Student: The target is the C2 tensin-type domain of human TPTE2, a phosphatidylinositol 3,4,5-trisphosphate 3-phosphatase. The site spans strands, loops and helical stretches, and the binder is an antibody Fv.

Target sequence: RRILFIKRFIIYSIRGDVCDLKVQVVMEKKVVFSSTSLGNCSILHDIETDKILINVYDGPPLYDDVKVQFFSSNLPKYYDNCPFFFWFNTSFIQNNRLCLPRNELDNPHKQKAWKIYPPEFAVEILFGEK

Starting design: VH: QVQLQESGPGLVKPSETLSLTCTVSGFSVSISVLHWVRQAPGKGLEWLGVIIVGVITLYNTPFTSRLTISVDTSKNQFSLKLSSVTAADTAVYYCARLHSGVIAHWGQGTLVTVSS VL: EIVLTQSPDFQSVTPKEKVTITCRASQSVLDYLHWYQQKPDQSPKLLIKHASELVSGIPSRFSGSGSGTDFTLTINSLEAEDAATYYCQQSYYEDRTFGQGTKLEIK

Predicted complex (target, then binder):
Amino acid sequence: RRILFIKRFIIYSIRGDVCDLKVQVVMEKKVVFSSTSLGNCSILHDIETDKILINVYDGPPLYDDVKVQFFSSNLPKYYDNCPFFFWFNTSFIQNNRLCLPRNELDNPHKQKAWKIYPPEFAVEILFGEK
Amino acid sequence: QVQLQESGPGLVKPSETLSLTCTVSGFSVSISVLHWVRQAPGKGLEWLGVIIVGVITLYNTPFTSRLTISVDTSKNQFSLKLSSVTAADTAVYYCARLHSGVIAHWGQGTLVTVSS
Amino acid sequence: EIVLTQSPDFQSVTPKEKVTITCRASQSVLDYLHWYQQKPDQSPKLLIKHASELVSGIPSRFSGSGSGTDFTLTINSLEAEDAATYYCQQSYYEDRTFGQGTKLEIK
Repeated sequence: RRILFIKRFIIYSIRGDVCDLKVQVVMEKKVVFSSTSLGNCSILHDIETDKILINVYDGPPLYDDVKVQFFSSNLPKYYDNCPFFFWFNTSFIQNNRLCLPRNELDNPHKQKAWKIYPPEFAVEILFGEK
Repeated sequence: QVQLQESGPGLVKPSETLSLTCTVSGFSVSISVLHWVRQAPGKGLEWLGVIIVGVITLYNTPFTSRLTISVDTSKNQFSLKLSSVTAADTAVYYCARLHSGVIAHWGQGTLVTVSS
Repeated sequence: EIVLTQSPDFQSVTPKEKVTITCRASQSVLDYLHWYQQKPDQSPKLLIKHASELVSGIPSRFSGSGSGTDFTLTINSLEAEDAATYYCQQSYYEDRTFGQGTKLEIK
């Protein structure tokens, strides 16, 4: 069992006028981190590079199977759960980094999510071991 | 001030590799979305590919076997290599940068002629 | 592959007149359709992004409309410096494509 801590999310190529993404991290069917909770993180929209940077403060220890899911308030109602998500196992993380382009995300809404997520959309997570 | 400038040989022999470098100022290649586009003389614009260093590289489908886009963060440059060129690859080549989700900042362009 | 077909290919125009250029996509590109101006021996210049958003510094005589498959660029009172070739470009699909271009010349 490898223990990891999320230090930063980087979301690439996000169109700022159609989406404000929120992130939740789920372990054992429980939300262990949410970007909407007061004091959990800082969020910066870098307009020049079309990125969202989420710096995580004192994140929870993660192990085994972890789900990351994303929400946006600027999406049509039928996204009422989340537009996309993914799973990873902490034992398979190399170099304390995970980077997933659009086509490697779980996307239950298929082409409709592509209004927000252009082809070069990607999600990156930087981890720490403490 | 954002600037991009293409450089490289203006003449390349058939079957060889076309190699171009884009030198930039006013922004960092390490945090940018970078494109290459070309235009054959008297013709329209043709998108070649895009790179975000360490994240994703996408090539226009007809070029996937011949095209390489790479980044040198220490020199603040990015590059294009197109292998096995023919006369059909004669064009003005542009490097470009995404801004606000759209290709917005372009270099001046450099003509590359493929000829014996 | 998404083909963008512009109309007309060429138009000779009189200053102060309204000019309309169309771009038709072979499949829906939503509002991921952008317009560029290119003058001879110059690089392309972005005019309109996301179908209708005028880029800062571009004269207000330029406007764009449309969504899905049918798009229009309008120059509402043509100036002599607007003589150029105009391209539409889509960024909805991975392989970006440009229209074949519309050349405007002054009568």

How should I read the variants?

Tutor: Every structure and binding effect here, however believable, is computed rather than measured. Each variant is compared with the working design, the best one so far. H: and L: mark the antibody's heavy and light chains, and residues without a prefix belong to the target. Numbering runs sequentially along each chain, without an antibody numbering scheme.

Student: What does H:I31F/L:Y92F do?

Tutor: The starting design has no reliable placement on the target, so the contacts of its residues, including H:Ile31 in CDR-H1 and L:Tyr92 in CDR-L3, are unknown. The variant probably ranks worse. It adds a ring at one position and removes a hydroxyl at the other, but its placement is also uncertain, so contacts offer no explanation.

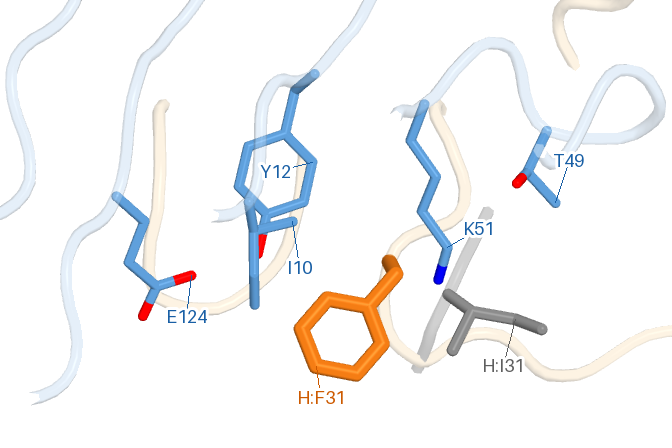
H:I31F is shown with the old side chain in gray, the new one in orange, and target residues including Tyr12, Thr49 and Lys51 in blue. Here and below, any dashes link polar atoms that lie close in one sampled model; the text goes by what most predictions agree on, which may be fewer bonds.

Student: How about H:V55Y/H:R97N?

Tutor: These mutations enlarge H:Val55 in CDR-H2 and remove the charge of H:Arg97 in CDR-H3. The pair probably scores below the working design, and no dependable binding arrangement emerges.

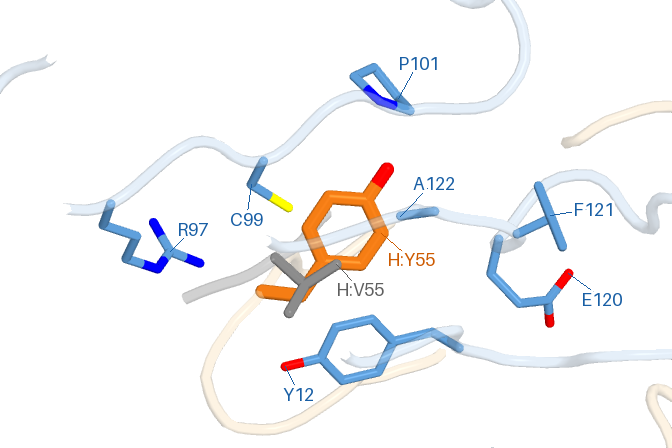
H:V55Y is shown with target residues including Tyr12, Arg97 and Cys99.

Student: And H:V55E/L:L30E?

Tutor: Hydrophobic side chains in CDR-H2 and CDR-L1 become acidic. This is expected to hurt. Burying a carboxylate without a partner is costly, but the placement is too uncertain to say whether that happens here.

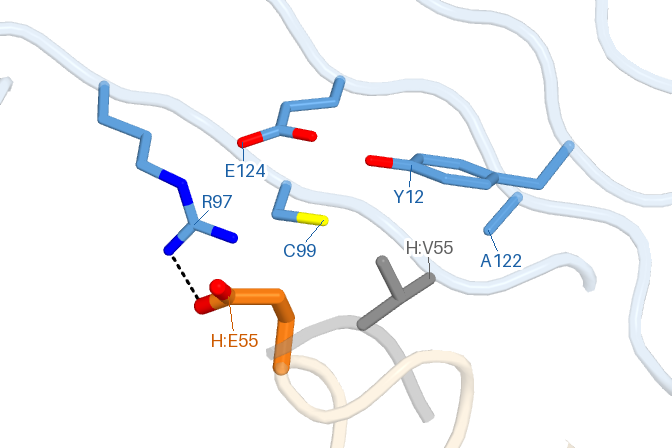
H:V55E appears with target residues including Tyr12, Arg97 and Glu124.

Student: What happens with L:Y32E/L:Y92F?

Tutor: L:Tyr32 in CDR-L1 trades its ring for an acid, while L:Tyr92 loses its hydroxyl. The variant ranks about the same and still has no settled position, so the working design stays.

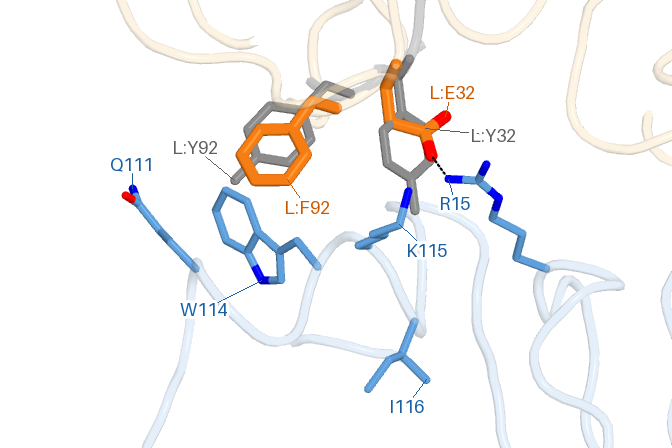
L:Y32E/L:Y92F is drawn with target residues including Arg15, Trp114 and Lys115.

Student: How does H:S100V/L:R96F fare?

Tutor: It replaces a polar residue in CDR-H3 and a charged one in CDR-L3 with hydrophobic side chains. The result is less likely to bind, by the model, with no trustworthy contacts to show why.

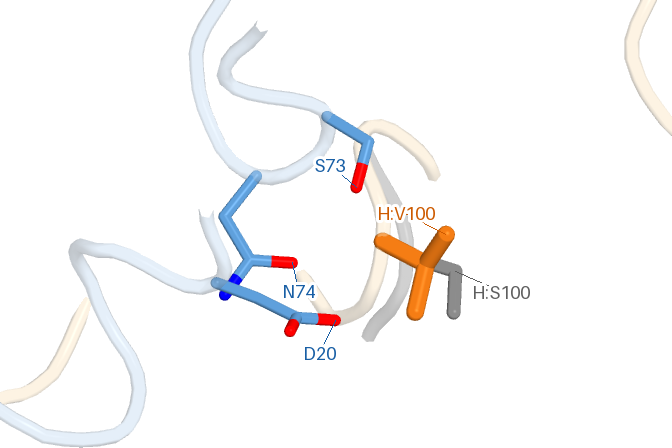
H:S100V is shown with target Asp20, Ser73 and Asn74, with the old binder overlaid on the new pose.

Student: What about H:G101R/L:L30G/L:E94D?

Tutor: CDR-H3 gains a long cationic side chain, CDR-L1 loses a leucine, and an acid in CDR-L3 shortens. Together they are expected to reduce affinity. Exchanging glycines can alter loop flexibility, though the unresolved interface leaves that as conjecture.

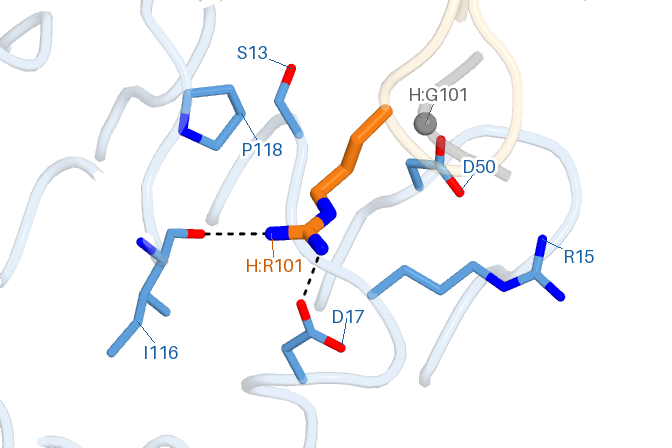
H:G101R appears with target residues including Arg15, Asp17 and Asp50.

Student: And H:H99K/L:R96V?

Tutor: This puts a positive charge into CDR-H3 and takes one out of CDR-L3. It ranks worse. The antibody again lacks a reliable placement, so the cause is unclear.

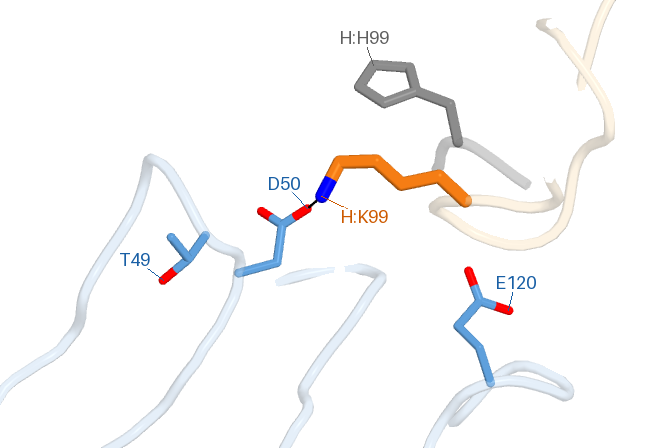
H:H99K is drawn with target Thr49, Asp50 and Glu120, with the old binder superimposed on the new pose.

Student: What comes of H:V33L/L:Y32D?

Tutor: H:Val33 in CDR-H1 grows by a carbon, and L:Tyr32 becomes a short acid. The variant probably scores below the working design, which is still the starting sequence. Its contacts are too uncertain to interpret.

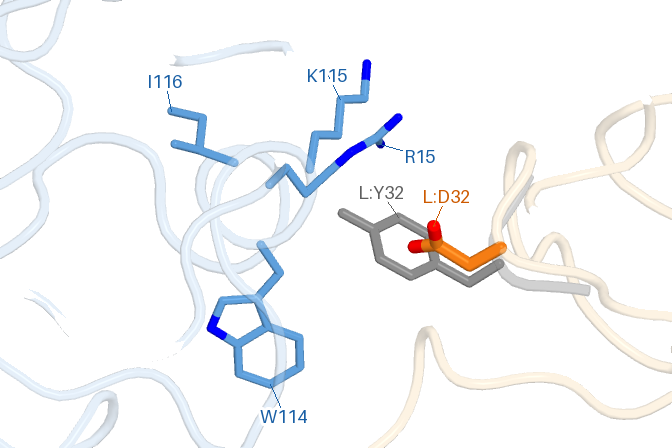
L:Y32D is shown with target Arg15, Trp114, Lys115 and Ile116.

Student: How about H:V33P/H:L98Y/L:R96Q?

Tutor: These change CDR-H1, CDR-H3 and CDR-L3, where the old residues have no known partners. The combination is expected to help and becomes the working design.

The antibody now has a well-defined position. H:Pro33 and H:Tyr98 rest against Glu120, in a target loop, and L:Gln96 hydrogen-bonds to it. Proline may steady its loop, while the ring and amide plausibly form a pocket for the glutamate. The mutations arrive together, so none can take the credit alone.

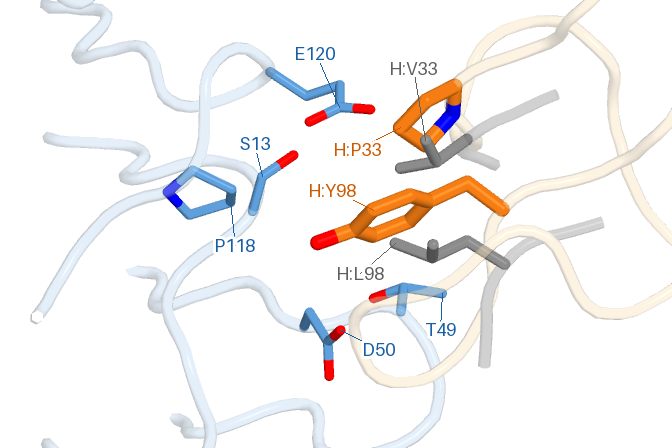
H:V33P/H:L98Y appears with target residues including Ser13, Asp50 and Glu120.

Student: What does H:V55N/L:Q96V do from there?

Tutor: H:Val55 lies against Tyr12 and Cys99 on the target's strands, and L:Gln96 has its hydrogen bond to Glu120. The variant ranks far worse, and the defined placement disappears. Valine's side chain cannot make that bond, and asparagine may suit the strand patch poorly. Either or both could be responsible.

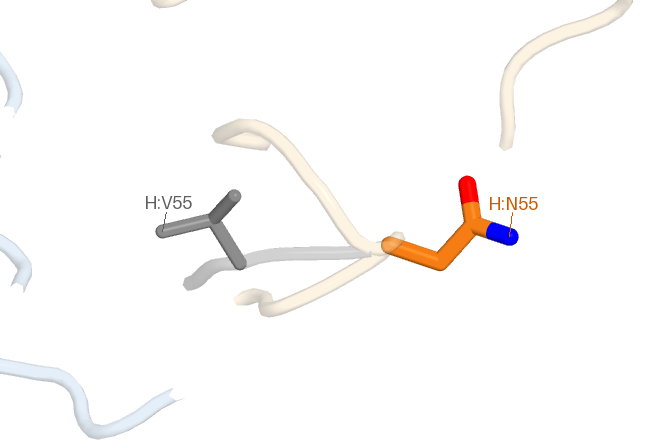
H:V55N is shown with the old binder overlaid on the new pose and no target residue near enough to draw.

Student: And L:L30D/L:Y32E?

Tutor: L:Leu30 touches Lys115. L:Tyr32 contacts Arg15, Lys115 and Pro118, and hydrogen-bonds to the backbone of Trp114 and Lys115. Replacing both is expected to reduce affinity, and the placement becomes uncertain. Acids might seem suited to these basic neighbours, but charge apparently does not make up for the lost fit.

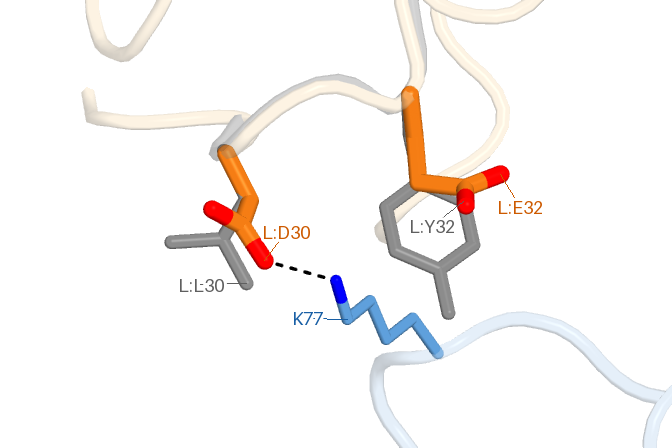
L:L30D/L:Y32E is drawn with target Lys77, with the old binder laid over the new pose.

Student: What about H:H99Y/L:Y32E?

Tutor: H:His99 sits against Glu48 and hydrogen-bonds to its backbone, while L:Tyr32 holds the patch around Lys115. This variant is far less likely to bind, by the model. No reliable interface remains. The glutamate is a suspect because the previous variant shares it, but neither variant isolates it.

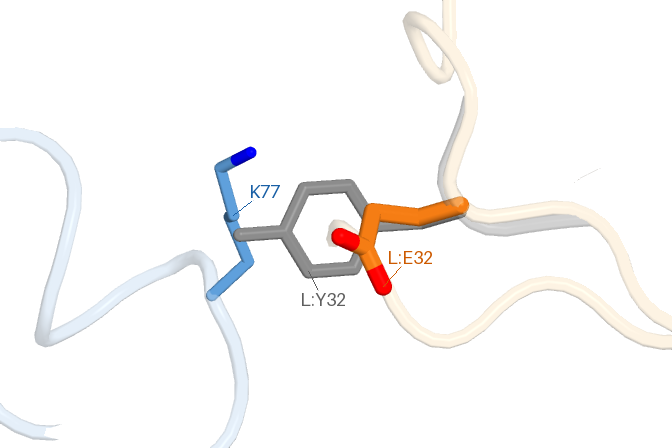
L:Y32E appears with target Lys77, with the old binder superimposed on the new pose.

Student: How does H:H99S/L:Y32D compare?

Tutor: It replaces the same residues, facing Glu48 and the Lys115 patch. It scores slightly above the working design and is carried forward.

L:Asp32 forms a salt bridge with Arg15, while H:Ser99 only grazes Glu48. Elsewhere, H:Arg97 gains a salt bridge with Glu48, and H:Tyr98 a hydrogen bond to Asp50. However, H:Ile56 leaves Glu120, and the H:Ser100 backbone loses its bond to Asp50. The gains seem to narrowly outweigh the losses.

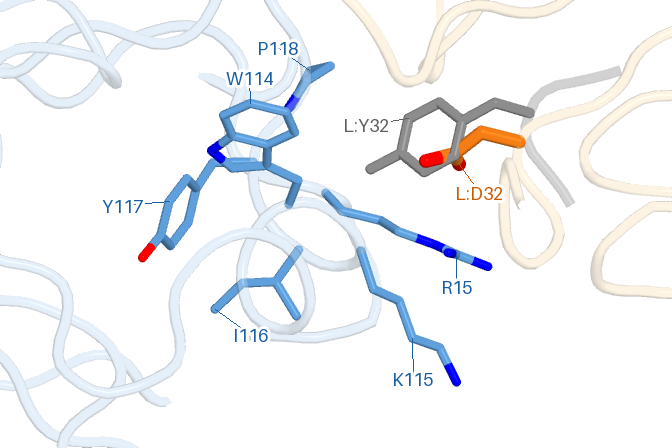
L:Y32D is shown with target residues including Arg15, Lys115 and Pro118.

Student: What happens with H:H35K/H:G101H?

Tutor: H:His35 in CDR-H1 touches and hydrogen-bonds to Glu120, and the H:Gly101 backbone bonds to Asp50. The ranking is essentially unchanged, so the pair is not kept.

H:Lys35 makes a salt bridge with Glu120, and H:His101 meets Gly16 and Ile47 instead of Asp50. Packing around Glu120 shifts from H:Pro33 and H:Val50 to H:Ile52 and H:Ile56, while H:Arg97 swaps its Glu48 salt bridge for a bond to that residue's backbone. These look like even trades.

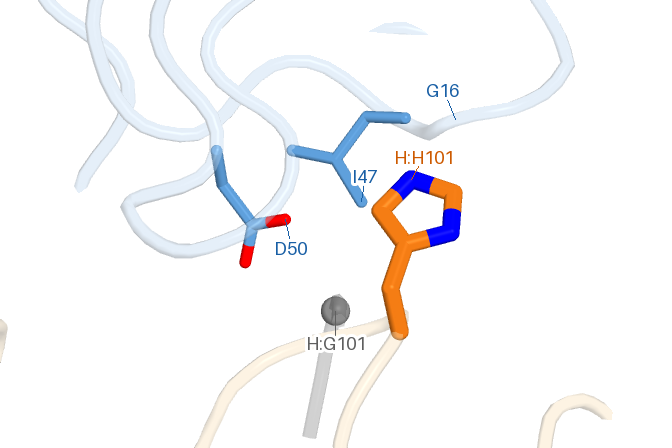
H:G101H is drawn with target Gly16, Ile47 and Asp50, with the old binder overlaid on the new pose.

Student: And H:I31D/H:S99Y/L:D32Y?

Tutor: H:Ile31 rests on Thr49, H:Ser99 brushes Glu48, and L:Asp32 pairs with Arg15. The variant scores about level with the working design, which stays.

H:Asp31 keeps Thr49 and adds a salt bridge with Lys51, and H:Tyr99 lies against Glu48. L:Tyr32 regains its packing and its bonds to the backbone of Trp114 and Lys115. Other contacts appear too, but the L:Asp32 and H:Arg97 salt bridges go, as does the bond from H:Tyr98 to Asp50, which may cancel the gains.

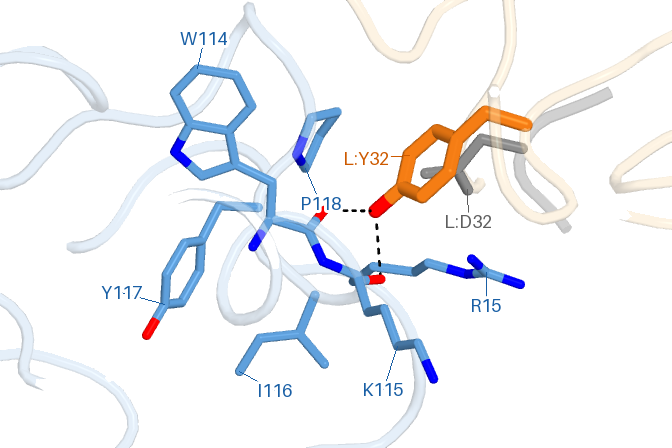
L:D32Y appears with target residues including Arg15, Trp114 and Lys115.

Student: What does H:V53A/H:S99Y do?

Tutor: H:Val53 in CDR-H2 has no consistent target contact, and H:Ser99 scarcely reaches Glu48. This pair is expected to enhance affinity greatly, and it gives the new working design.

H:Ala53 nestles against Tyr12, its backbone hydrogen-bonding to the target's Arg97, and H:Tyr99 covers Glu48. The Tyr12 contact and the Arg97 bond previously belong to H:Ile52 and H:Gly54, respectively. H:Ile52 now replaces H:Val50 at Glu120, H:Val55 reaches Arg97, and H:Ile56 reaches Cys99. The smaller, unbranched alanine may let the loop settle more closely onto the strands.

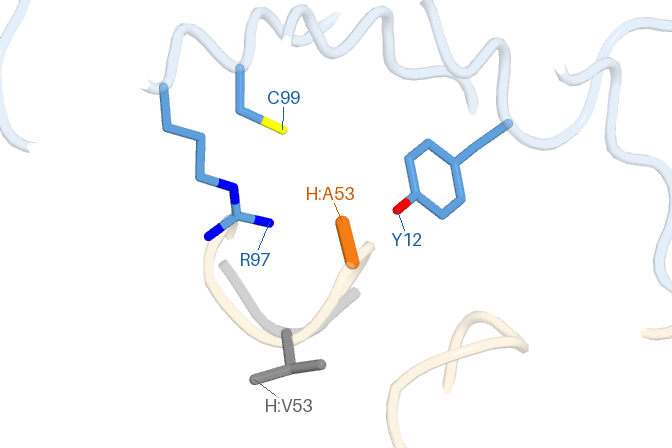
H:V53A is shown with target Tyr12, Arg97 and Cys99, with the old binder laid over the new pose.

Student: How about H:I31D/L:D32Y on this background?

Tutor: H:Ile31 still touches Thr49, and L:Asp32 still pairs with Arg15. The variant ranks better and is kept.

H:Asp31 forms a salt bridge with Lys51. L:Tyr32 lies against Lys115 and Pro118 and bonds to the Lys115 backbone. These gains plausibly outweigh giving up the L:Asp32 salt bridge and a hydrogen bond from L:Tyr92 to the Gln111 backbone.

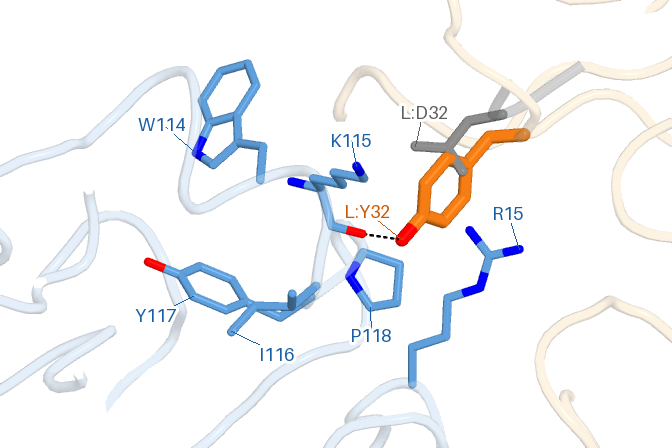
L:D32Y is drawn with target residues including Arg15, Lys115 and Pro118.

Student: Which design ranks best overall?

Tutor: That one, which scores far above the start and has a confidently predicted interface. It carries H:I31D/H:V33P/H:V53A/H:L98Y/H:H99Y/L:R96Q, with the original L:Tyr32 restored.

Best design: VH: QVQLQESGPGLVKPSETLSLTCTVSGFSVSDSPLHWVRQAPGKGLEWLGVIIAGVITLYNTPFTSRLTISVDTSKNQFSLKLSSVTAADTAVYYCARYYSGVIAHWGQGTLVTVSS VL: EIVLTQSPDFQSVTPKEKVTITCRASQSVLDYLHWYQQKPDQSPKLLIKHASELVSGIPSRFSGSGSGTDFTLTINSLEAEDAATYYCQQSYYEDQTFGQGTKLEIK

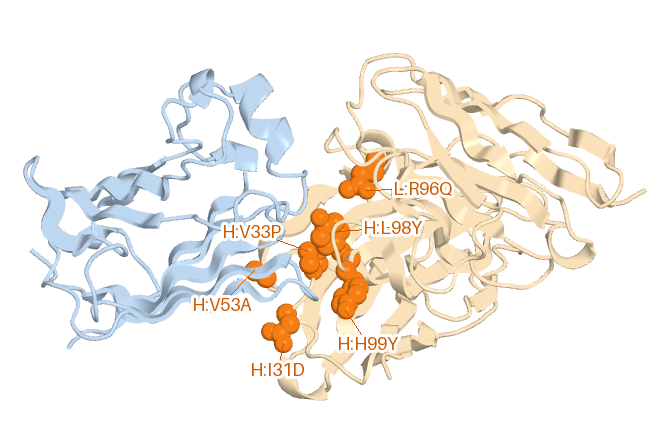
The whole complex shows the target in pale blue, the binder in pale orange, and side chains that differ from the start as orange spheres.

Student: So what does this target want from a binder?

Tutor: The predictions favor a pocket around Glu120, with H:Pro33, H:Ile52 and H:Tyr98 supplying packing, and H:His35 and L:Gln96 supplying hydrogen bonds.

Along the strands, they favor a small residue at H:53 beside hydrophobic H:Val55 and H:Ile56. Alanine has the clearest individual support, since it alone separates the best design from the much lower-ranked H:I31D/H:S99Y/L:D32Y variant.

Around the edges, they favor acids facing bases, with H:Asp31 at Lys51 and L:Asp31 at Arg15. They also favor aromatic packing, with H:Tyr99 at Glu48, L:Tyr92 at Trp114, and L:Tyr32 at Lys115 and Pro118, although aspartate is workable at L:32.

The combinations to avoid, by the model, make H:55 polar while removing the hydrogen bond from L:96, or put glutamate at L:32 alongside L:Asp30 or H:Tyr99. An added salt bridge does not always raise the ranking, so the predictions favor adding charge where the surrounding fit is preserved.